A binder to this site on large ribosomal subunit protein uL18, from the DPANN group, has to cover nonpolar side chains that lie among charged ones. The surface combines a helix rich in arginine and leucine with loops that present isoleucine, proline and polar backbone, so burying its greasy parts risks depriving nearby polar groups of water.

Target sequence: MKKQIKLYKKRRIEGKTDYRKRLVLLKSRSPRFVVRKSNKYLMLQVVEDIQAQDTVVQSFSTKSLLKHGWPKEKDGSLKSVSAAYLGGIALGKKVSGKIKGRIILDAGLIPNTKGSRIYAAVKGFADAGMKIPFDEKVAPEKGKIEKFPFFAAVKKNVEGLK

The starting design is a helical minibinder of 94 residues: MSLKEKYLEKYEENEELRKIVDELAEILKKILKEEKMSLEDFERMIELASKEKDREIRKALKKAILDLYWLYSDDKTYEKGKDLYFKVKREINQ

In silico complex, binder last:
């Protein structure tokens, strides 16, 4: 009796932990929009899990905005809300022909607060036509996104990326 | 004693926790088999996850359920639950 009851409980619990493994595996198979910070830049990536290995489909560093009209004298602002938004557009345009399905945000350990650069990156990615959930109630203010006088010129340049 | 063994002990001692986990598992099995998630499933899973008393586990469960709803609902179904989706997302980010 006790041994049989103990075995039954063990198998039942093991079955329940199996559903958690399935949920994790499903999330790892979906394309992820990855946002990571470095000392000076944001690194934005779309990553797919192919056969349990993360494969970078496309990347874009906000450092590359310097090639698209961002002034060198303003390279200290390449982690800003404005840079995150423009980087999101750039990555979205570069990946739009490669990924058709829904994408999940993966911000890692970066705090994801209202008006954050993470939400700015997501907004830019979504504005580029990518399928990612975006909540307008936490969106960065337009004034923060368009802070710099050169914003419109850079935006035009990254919107032309493929 | 491992963390798994401690969880199993708590699971066996708490009938309410057992019911919550069992129902979450059944709904998940249905979603994965059908590769489709209804608004009713979404609402029920959020309700069940809200009963988890450990704050970090509750947030992790809700985050997983949000991702599942995004990935497995069609466009029409997603739009029906979109307000709840973002309400919960804002809640767990506080």
């Amino acid at each position: 009796m006790k041994k049989q009851i103990k075995l039954y409980k063990k198998r039942r619990i093991e079955g329940k932990t199996d559903y958690r493994k399935r949920l994790v595996l499903l999330k790892s198979r979906s394309p992820r929009f990855v946002v990571r910070k470095s000392n000076k830049y944001l690194m934005l990536q779309v990553v797919e899990d192919i056969q349990a290995q993360d494969t970078v489909v496309q990347s874009f560093s906000t450092k590359s905005l310097l090639k698209h009209g961002w002034p060198k004298e303003k390279d200290g602002s390449l982690k800003s809300v404005s840079a995150a938004y423009l980087g999101g557009i750039a990555l979205g345009k570069k990946v739009s022909g490669k990924i058709k399905g829904r994408i999940i945000l993966d911000a890692g350990l970066i705090p994801n607060t209202k008006g954050s650069r993470i939400y700015a990156a997501v907004k830019g990615f979504a504005d580029a036509g990518m399928k990612i959930p975006f909540d307008e109630k936490v969106a960065p203010e337009k004034g923060k996104i368009e802070k710099f006088p050169f914003f419109a010129a850079v935006k035009k340049n990254v919107e032309g990326l493929k | 004693m491992s963390l798994k063994e401690k969880y199993l002990e708590k699971y066996e001692e708490n009938e309410e926790l057992r019911k919550i986990v069992d129902e979450l598992a059944e709904i998940l099995k249905k979603i994965l088999k059908e590769e489709k998630m209804s608004l009713e499933d979404f609402e029920r899973m959020i309700e069940l996850a809200s009963k988890e008393k450990d704050r970090e586990i509750r947030k992790a469960l809700k985050k997983a359920i949000l991702d599942l709803y995004w990935l497995y609902s069609d466009d029409k179904t997603y739009e029906k639950g979109k307000d709840l989706y973002f309400k919960v997302k804002r809640e767990i980010n506080q």

Every structure and outcome described here reflects a computational model's reading of the interface, and none comes from an experiment. Each mutant carries one swap in the binder and is compared with the incumbent, the best design up to that point.

## E12M

Swapping Glu12 in binder helix 1 for methionine is predicted to be tolerated, without displacing the starting design. Neither side chain keeps a steady hold on the target. The binder shifts and its Leu68 meets target Leu23, but this brings no net advantage.

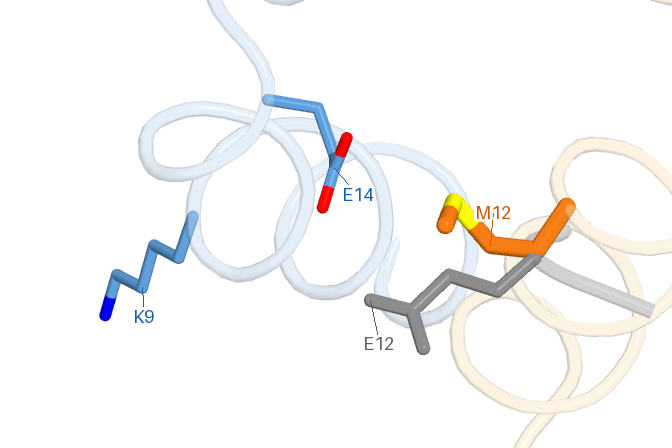
E12M is shown with target Lys9 and Glu14, with the old side chain in gray, the new one in orange and target residues in blue. Throughout, dashed lines are the polar contacts of just the one model drawn; the text goes by what most predictions agree on, which may be fewer bonds.

## L71N

The L71N swap in helix 4 is predicted to be severely damaging and is dropped. Binder Leu71 rests against target Ser30 and Ile104, whereas with asparagine the model cannot place the binder reliably. A shorter, polar side chain is probably a poor cover for the isoleucine, although there is no dependable mutant structure to confirm that reading.

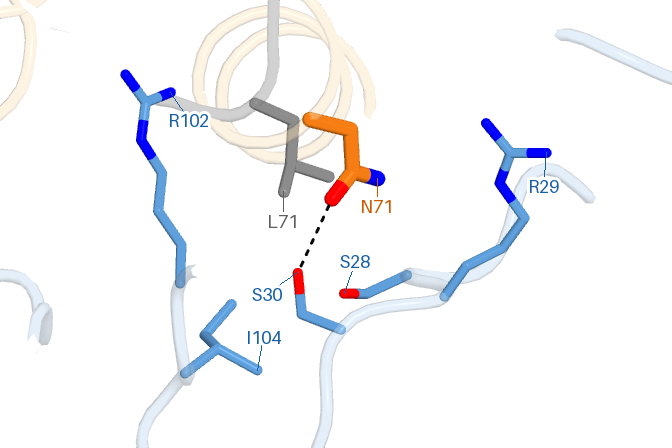
L71N is shown with target Ser28, Arg29, Ser30, Arg102 and Ile104.

## E26K

Reversing a charge on helix 2 with E26K is expected to help, and this mutant becomes the incumbent. Neither glutamate nor lysine makes a lasting contact here. The binder settles differently, however, bringing its Tyr7, Tyr11 and Lys29 against target Val24, Arg20 and Tyr19, respectively. The benefit may come from this fuller engagement of the target helix, though the contacts do not reveal why lysine prompts it.

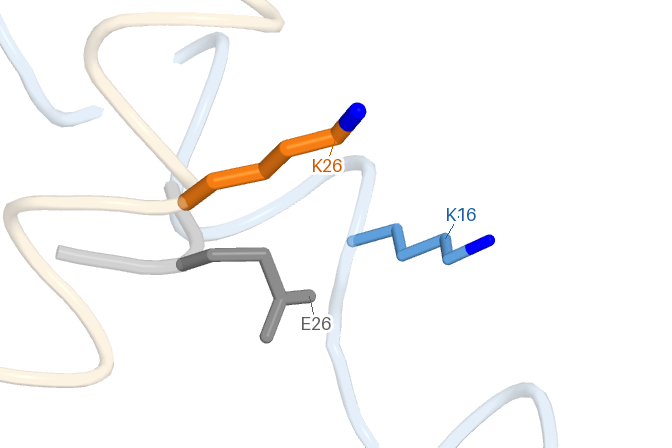
E26K is shown with target Lys16.

## Y78W

Y78W, in helix 5, is favored by the calculation and is carried forward with E26K. Binder Tyr78 only grazes target Pro133, while tryptophan lies properly against it. Proline rings pair well with aromatic faces, and the larger indole plausibly spans a gap that tyrosine leaves open.

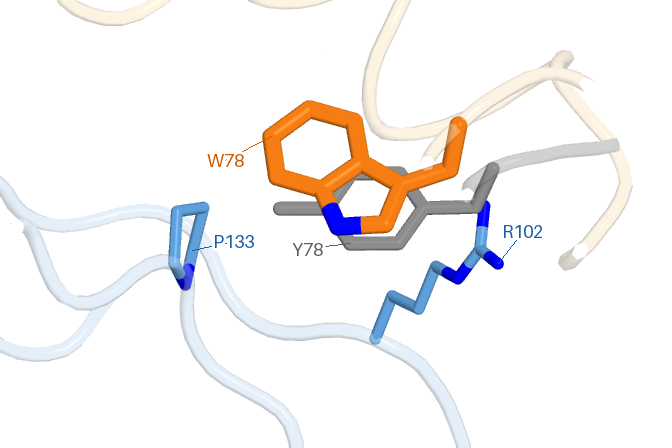
Y78W is shown with target Arg102 and Pro133.

## L71Q

Glutamine in place of binder Leu71 is expected to hurt, so helix 4 keeps its leucine. The mutant trades contact with target Ser30 and Ile104 for hydrogen bonds to target Ser28 and the backbone of Arg29. The binder also moves: its Asp22 pairs with target Arg22 and its Leu28 and Ala64 reach target Leu26, while its Tyr7 and Val21 lose contacts on the target helix. Together with L71N, this suggests that polar bonds are a poor substitute for nonpolar cover at this position.

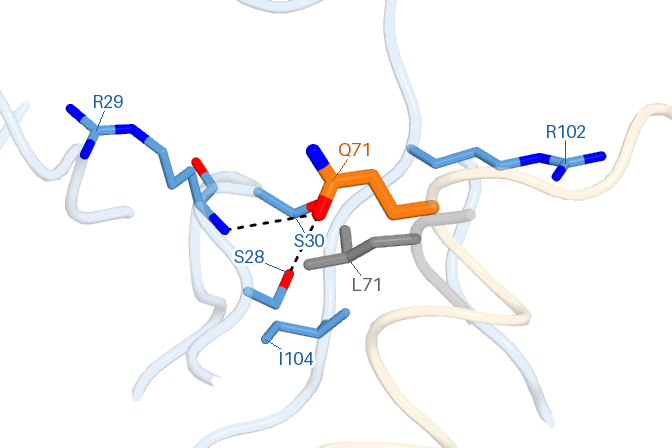
L71Q is shown with target Ser28, Arg29, Ser30 and Ile104.

## A64M

The calculation is indifferent to A64M in helix 4, and the incumbent stands. Binder Ala64 just brushes target Leu23 and Leu26, and methionine makes fuller contact with Leu23. Elsewhere, binder Asp22 gains a salt bridge to target Arg20 while binder Leu32 leaves target Tyr19. There appears to be room for a longer side chain, but little reward for it.

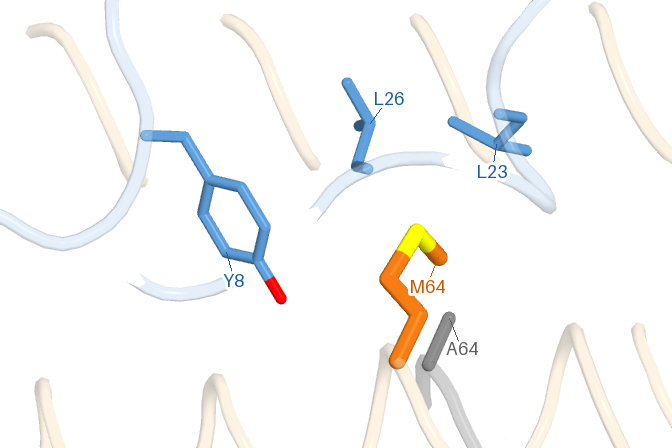
A64M is shown with target Tyr8, Leu23 and Leu26.

## K33F

On helix 2, K33F is disfavored by the calculation and is not kept. Neither residue touches the target consistently, so the effect looks indirect. As the binder repositions, its Tyr7 loses both a hydrogen bond to the backbone of target Arg20 and its contact with target Val24, and its Val21 slides from target Arg20 to Tyr19. That looser fit along the target helix may account for the cost.

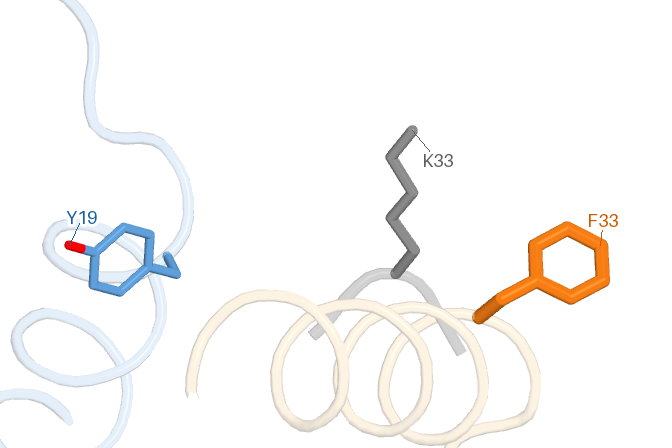
K33F is shown with target Tyr19.

## N93L

N93L, near the end of helix 5, is predicted to be neutral, and asparagine stays. Both side chains lean on target Asn112, a polar partner that probably offers leucine little extra. The binder shifts and its Leu28 and Leu32 come away from target Tyr19, with no evident net penalty.

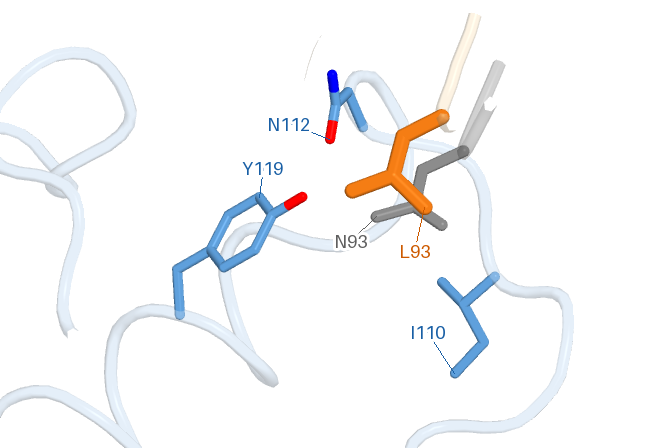
N93L is shown with target Ile110, Asn112 and Tyr119.

## W70F

Replacing Trp70 of helix 4 with phenylalanine is expected to hurt badly, and the swap is discarded. The tryptophan nestles among target Arg102, Lys131, Ile132 and Pro133 and donates a hydrogen bond to the backbone of target Ile103. Phenylalanine keeps most of that packing, touches target Ile104 and preserves the hydrogen bond from the binder's backbone to target Arg102. It loses target Lys131, however, and has no ring NH to offer Ile103. The missing hydrogen bond is a likely cause, although this swap cannot separate it from the smaller ring.

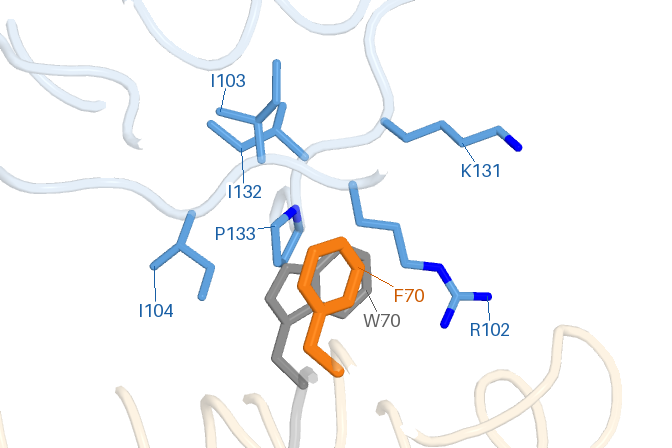
W70F is shown with target Arg102, Ile103, Ile104, Lys131, Ile132 and Pro133.

## E5G

E5G in helix 1 is predicted to be tolerated and leaves the incumbent in place. The position has no persistent target partner before or after. Glycine generally makes helices less stable, but no such cost shows in this comparison.

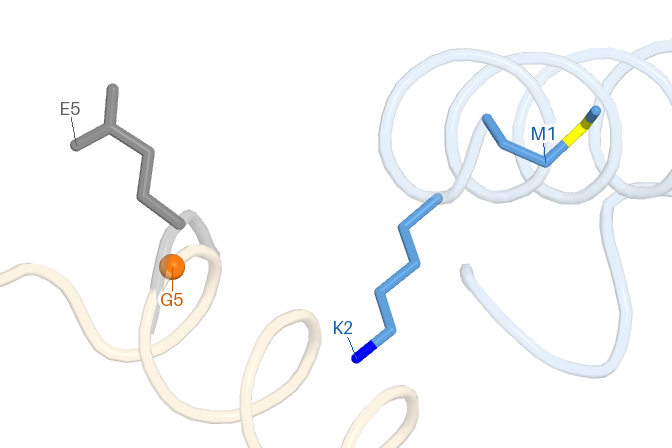
E5G is shown with target Met1 and Lys2.

## F86Y

The calculation disfavors F86Y in helix 5, so phenylalanine remains. Both rings lie along target Pro133, Phe134 and Asp135. Tyrosine adds a hydrogen bond to the backbone of target Phe134, and binder Asp22 gains a salt bridge to target Arg20, so the contacts alone do not explain the result. One possibility is that taking the hydroxyl out of water costs more than its new bond returns.

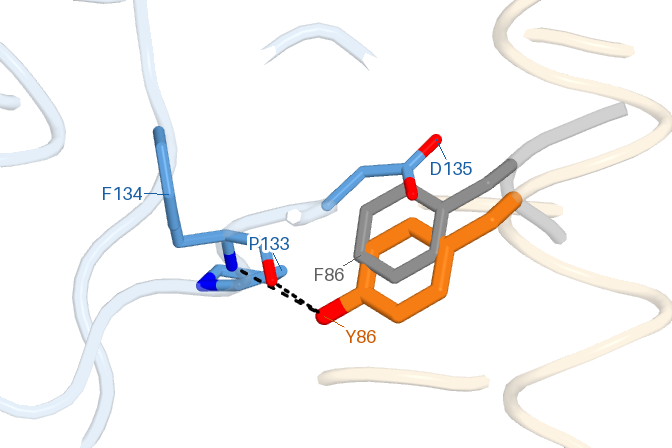
F86Y is shown with target Pro133, Phe134 and Asp135.

## K89F

Further along helix 5, K89F is predicted to be advantageous and joins E26K and Y78W in the incumbent. Lysine has no stable partner, whereas phenylalanine settles against target Leu105, Ala107 and Tyr119, a largely nonpolar patch well suited to an aromatic ring.

The binder adjusts as well. Its Lys63 gains a hydrogen bond to the backbone of target Leu105, and its Lys82 takes over from its Arg90 in a salt bridge with target Asp135. Binder Arg90 also moves away from the like charge of target Lys137. Covering the patch is the simplest explanation for the gain, but these polar changes may contribute.

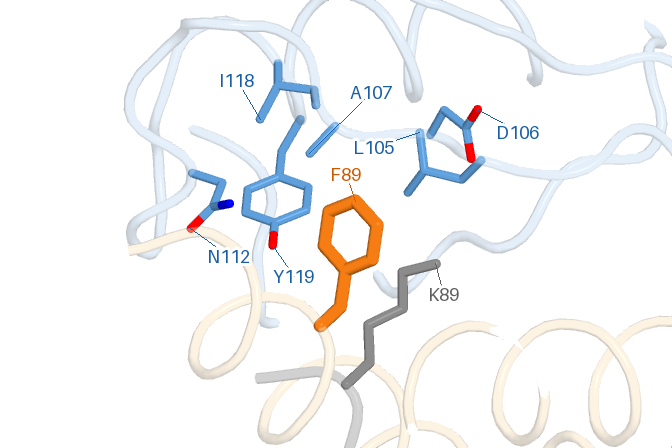
K89F is shown with target Leu105, Asp106, Ala107, Asn112, Ile118 and Tyr119.

## K4E

K4E in helix 1 is expected neither to help nor to hurt, and it is not adopted. Binder Lys4 lies against target Val24 and Leu25, and glutamate gives up that contact. This part of the interface therefore seems to contribute little.

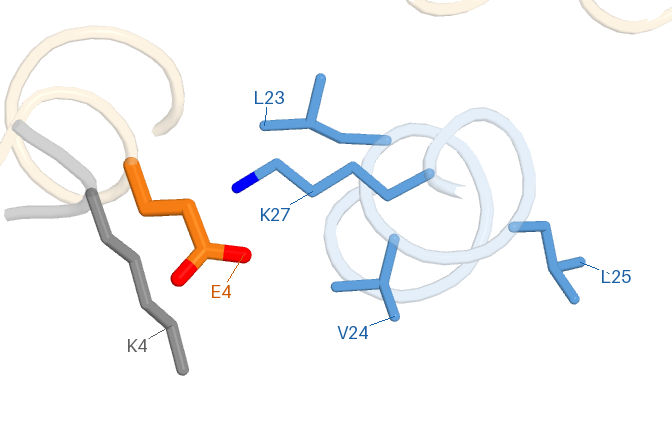
K4E is shown with target Leu23, Val24, Leu25 and Lys27.

## A64W

Tryptophan in place of Ala64 on helix 4 is predicted to be tolerated, with no advantage that would change the incumbent. A glancing contact with target Leu23 becomes a substantial one. Binder Leu8 and Tyr11 also reach target Leu25 and Lys21, while binder Lys29 leaves target Tyr19. As with methionine, extra bulk against this leucine fits without apparent benefit.

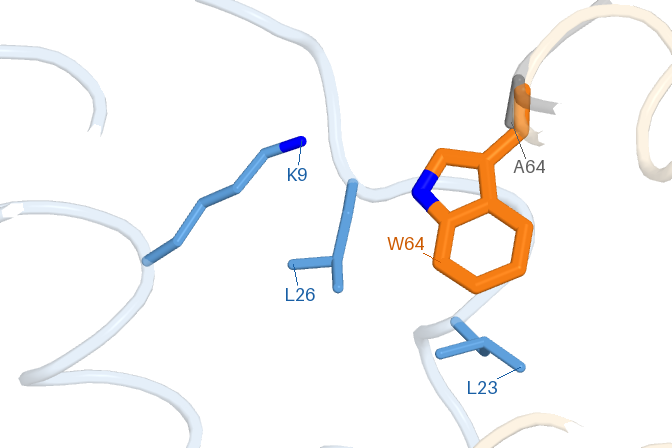
A64W is shown with target Lys9, Leu23 and Leu26.

## F86E

F86E in helix 5 is predicted to be damaging and is set aside. In the incumbent, binder Phe86 now touches target Tyr119, Pro133, Phe134, Asp135 and Val138. Glutamate forms a hydrogen bond to target Tyr119 but loses Pro133 and Phe134, and binder Tyr11, Lys29 and Asn93 shed contacts too. A carboxylate beside target Asp135 is probably unwelcome. With tyrosine also disfavored, the position seems to prefer a wholly nonpolar ring.

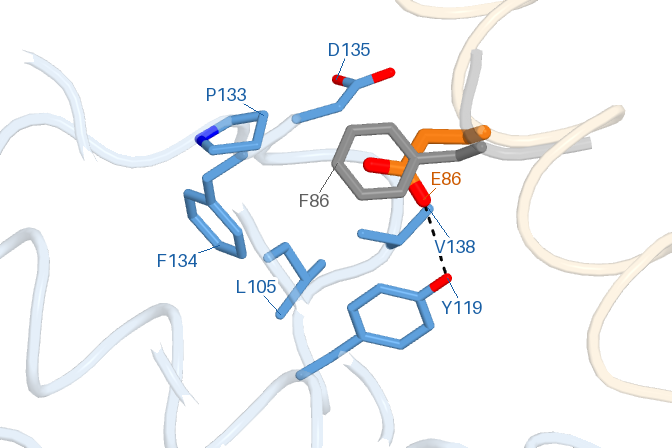
F86E is shown with target Tyr119, Pro133, Phe134, Asp135 and Val138.

## K63F

Exchanging Lys63 in helix 4 for phenylalanine is expected to hurt, and lysine is retained. The lysine runs alongside target Asp106 and hydrogen bonds to the backbone of target Leu105. Phenylalanine gives up both for contact with target Ala107, while binder Ala25 meets target Arg20. A flexible, positively charged donor appears to suit this acidic stretch of loop better than a ring does.

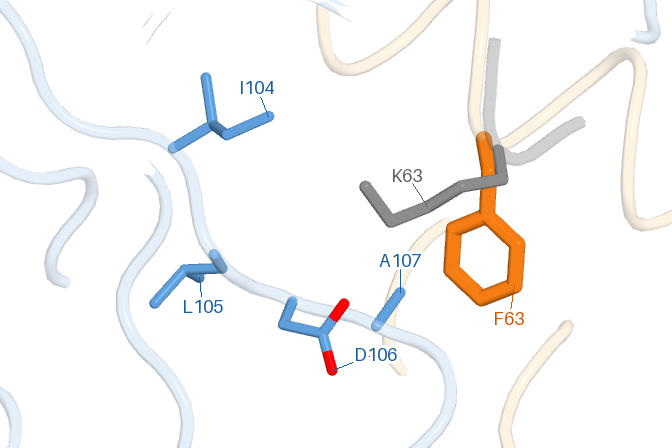
K63F is shown with target Ile104, Leu105, Asp106 and Ala107.

## D67S

D67S, also in helix 4, is disfavored by the calculation, so aspartate stays. Both residues touch target Ile104, and the visible losses lie elsewhere. Binder Lys63 no longer bonds to the backbone of target Leu105, and binder Lys82 loses its contact and salt bridge with target Asp135. The aspartate may help orient Lys63, one helical turn away, though that is an inference.

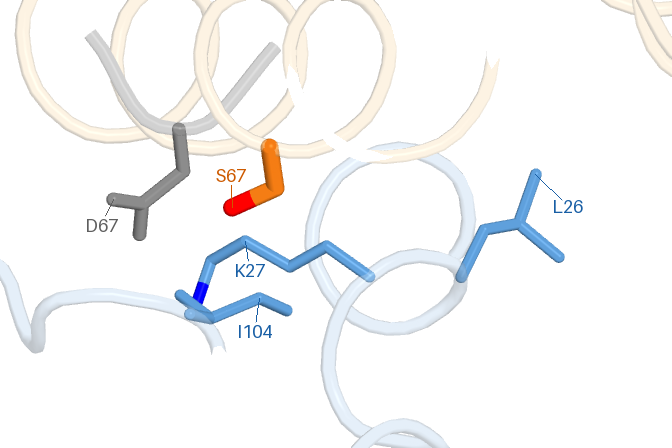
D67S is shown with target Leu26, Lys27 and Ile104.

## The resulting design

The best design overall carries E26K, Y78W and K89F. The calculation strongly favors it over the start and models its interface with confidence.

Final sequence: MSLKEKYLEKYEENEELRKIVDELAKILKKILKEEKMSLEDFERMIELASKEKDREIRKALKKAILDLYWLYSDDKTWEKGKDLYFKVFREINQ

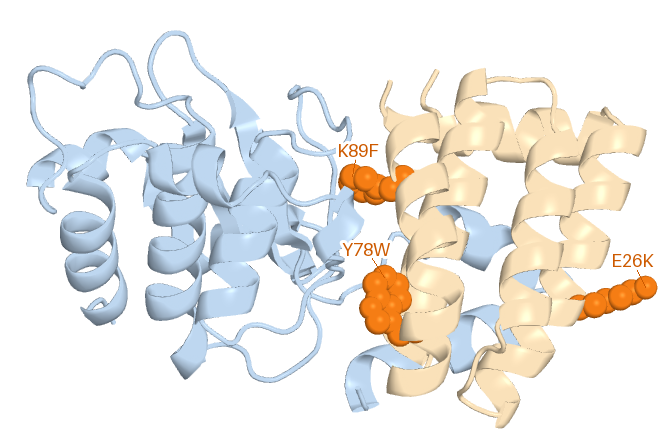
The whole final complex is shown with the target in pale blue, the binder in pale orange and the side chains that differ from the start as orange spheres.

## What the target wants

The predictions favor a binder that covers the target's loops with nonpolar side chains from helices 4 and 5. Binder Trp70 and Leu71 show the largest penalties when replaced: the first combines a broad ring with a hydrogen bond to the backbone of target Ile103, and the second covers target Ile104. Around them, the preferred binder residues are Trp78 against target Pro133, Phe86 along target Pro133 and Phe134, and Phe89 on target Leu105, Ala107 and Tyr119.

Charged residues have a place too. The calculation prefers binder Lys63 as a donor to the target backbone, with Asp67 nearby, and lysines at binder positions 26 and 33, whose effects appear indirect. Binder positions 4, 5, 12, 64 and 93 accept the swaps tried without predicted gain.

The predictions argue against shrinking binder Trp70, placing phenylalanine at 33 or 63, and putting polar groups at 71 or 86, even when they form new hydrogen bonds. Added bulk is favored at 78 and 89, where it reaches nonpolar target surface, but brings no expected benefit at 64 against target Leu23.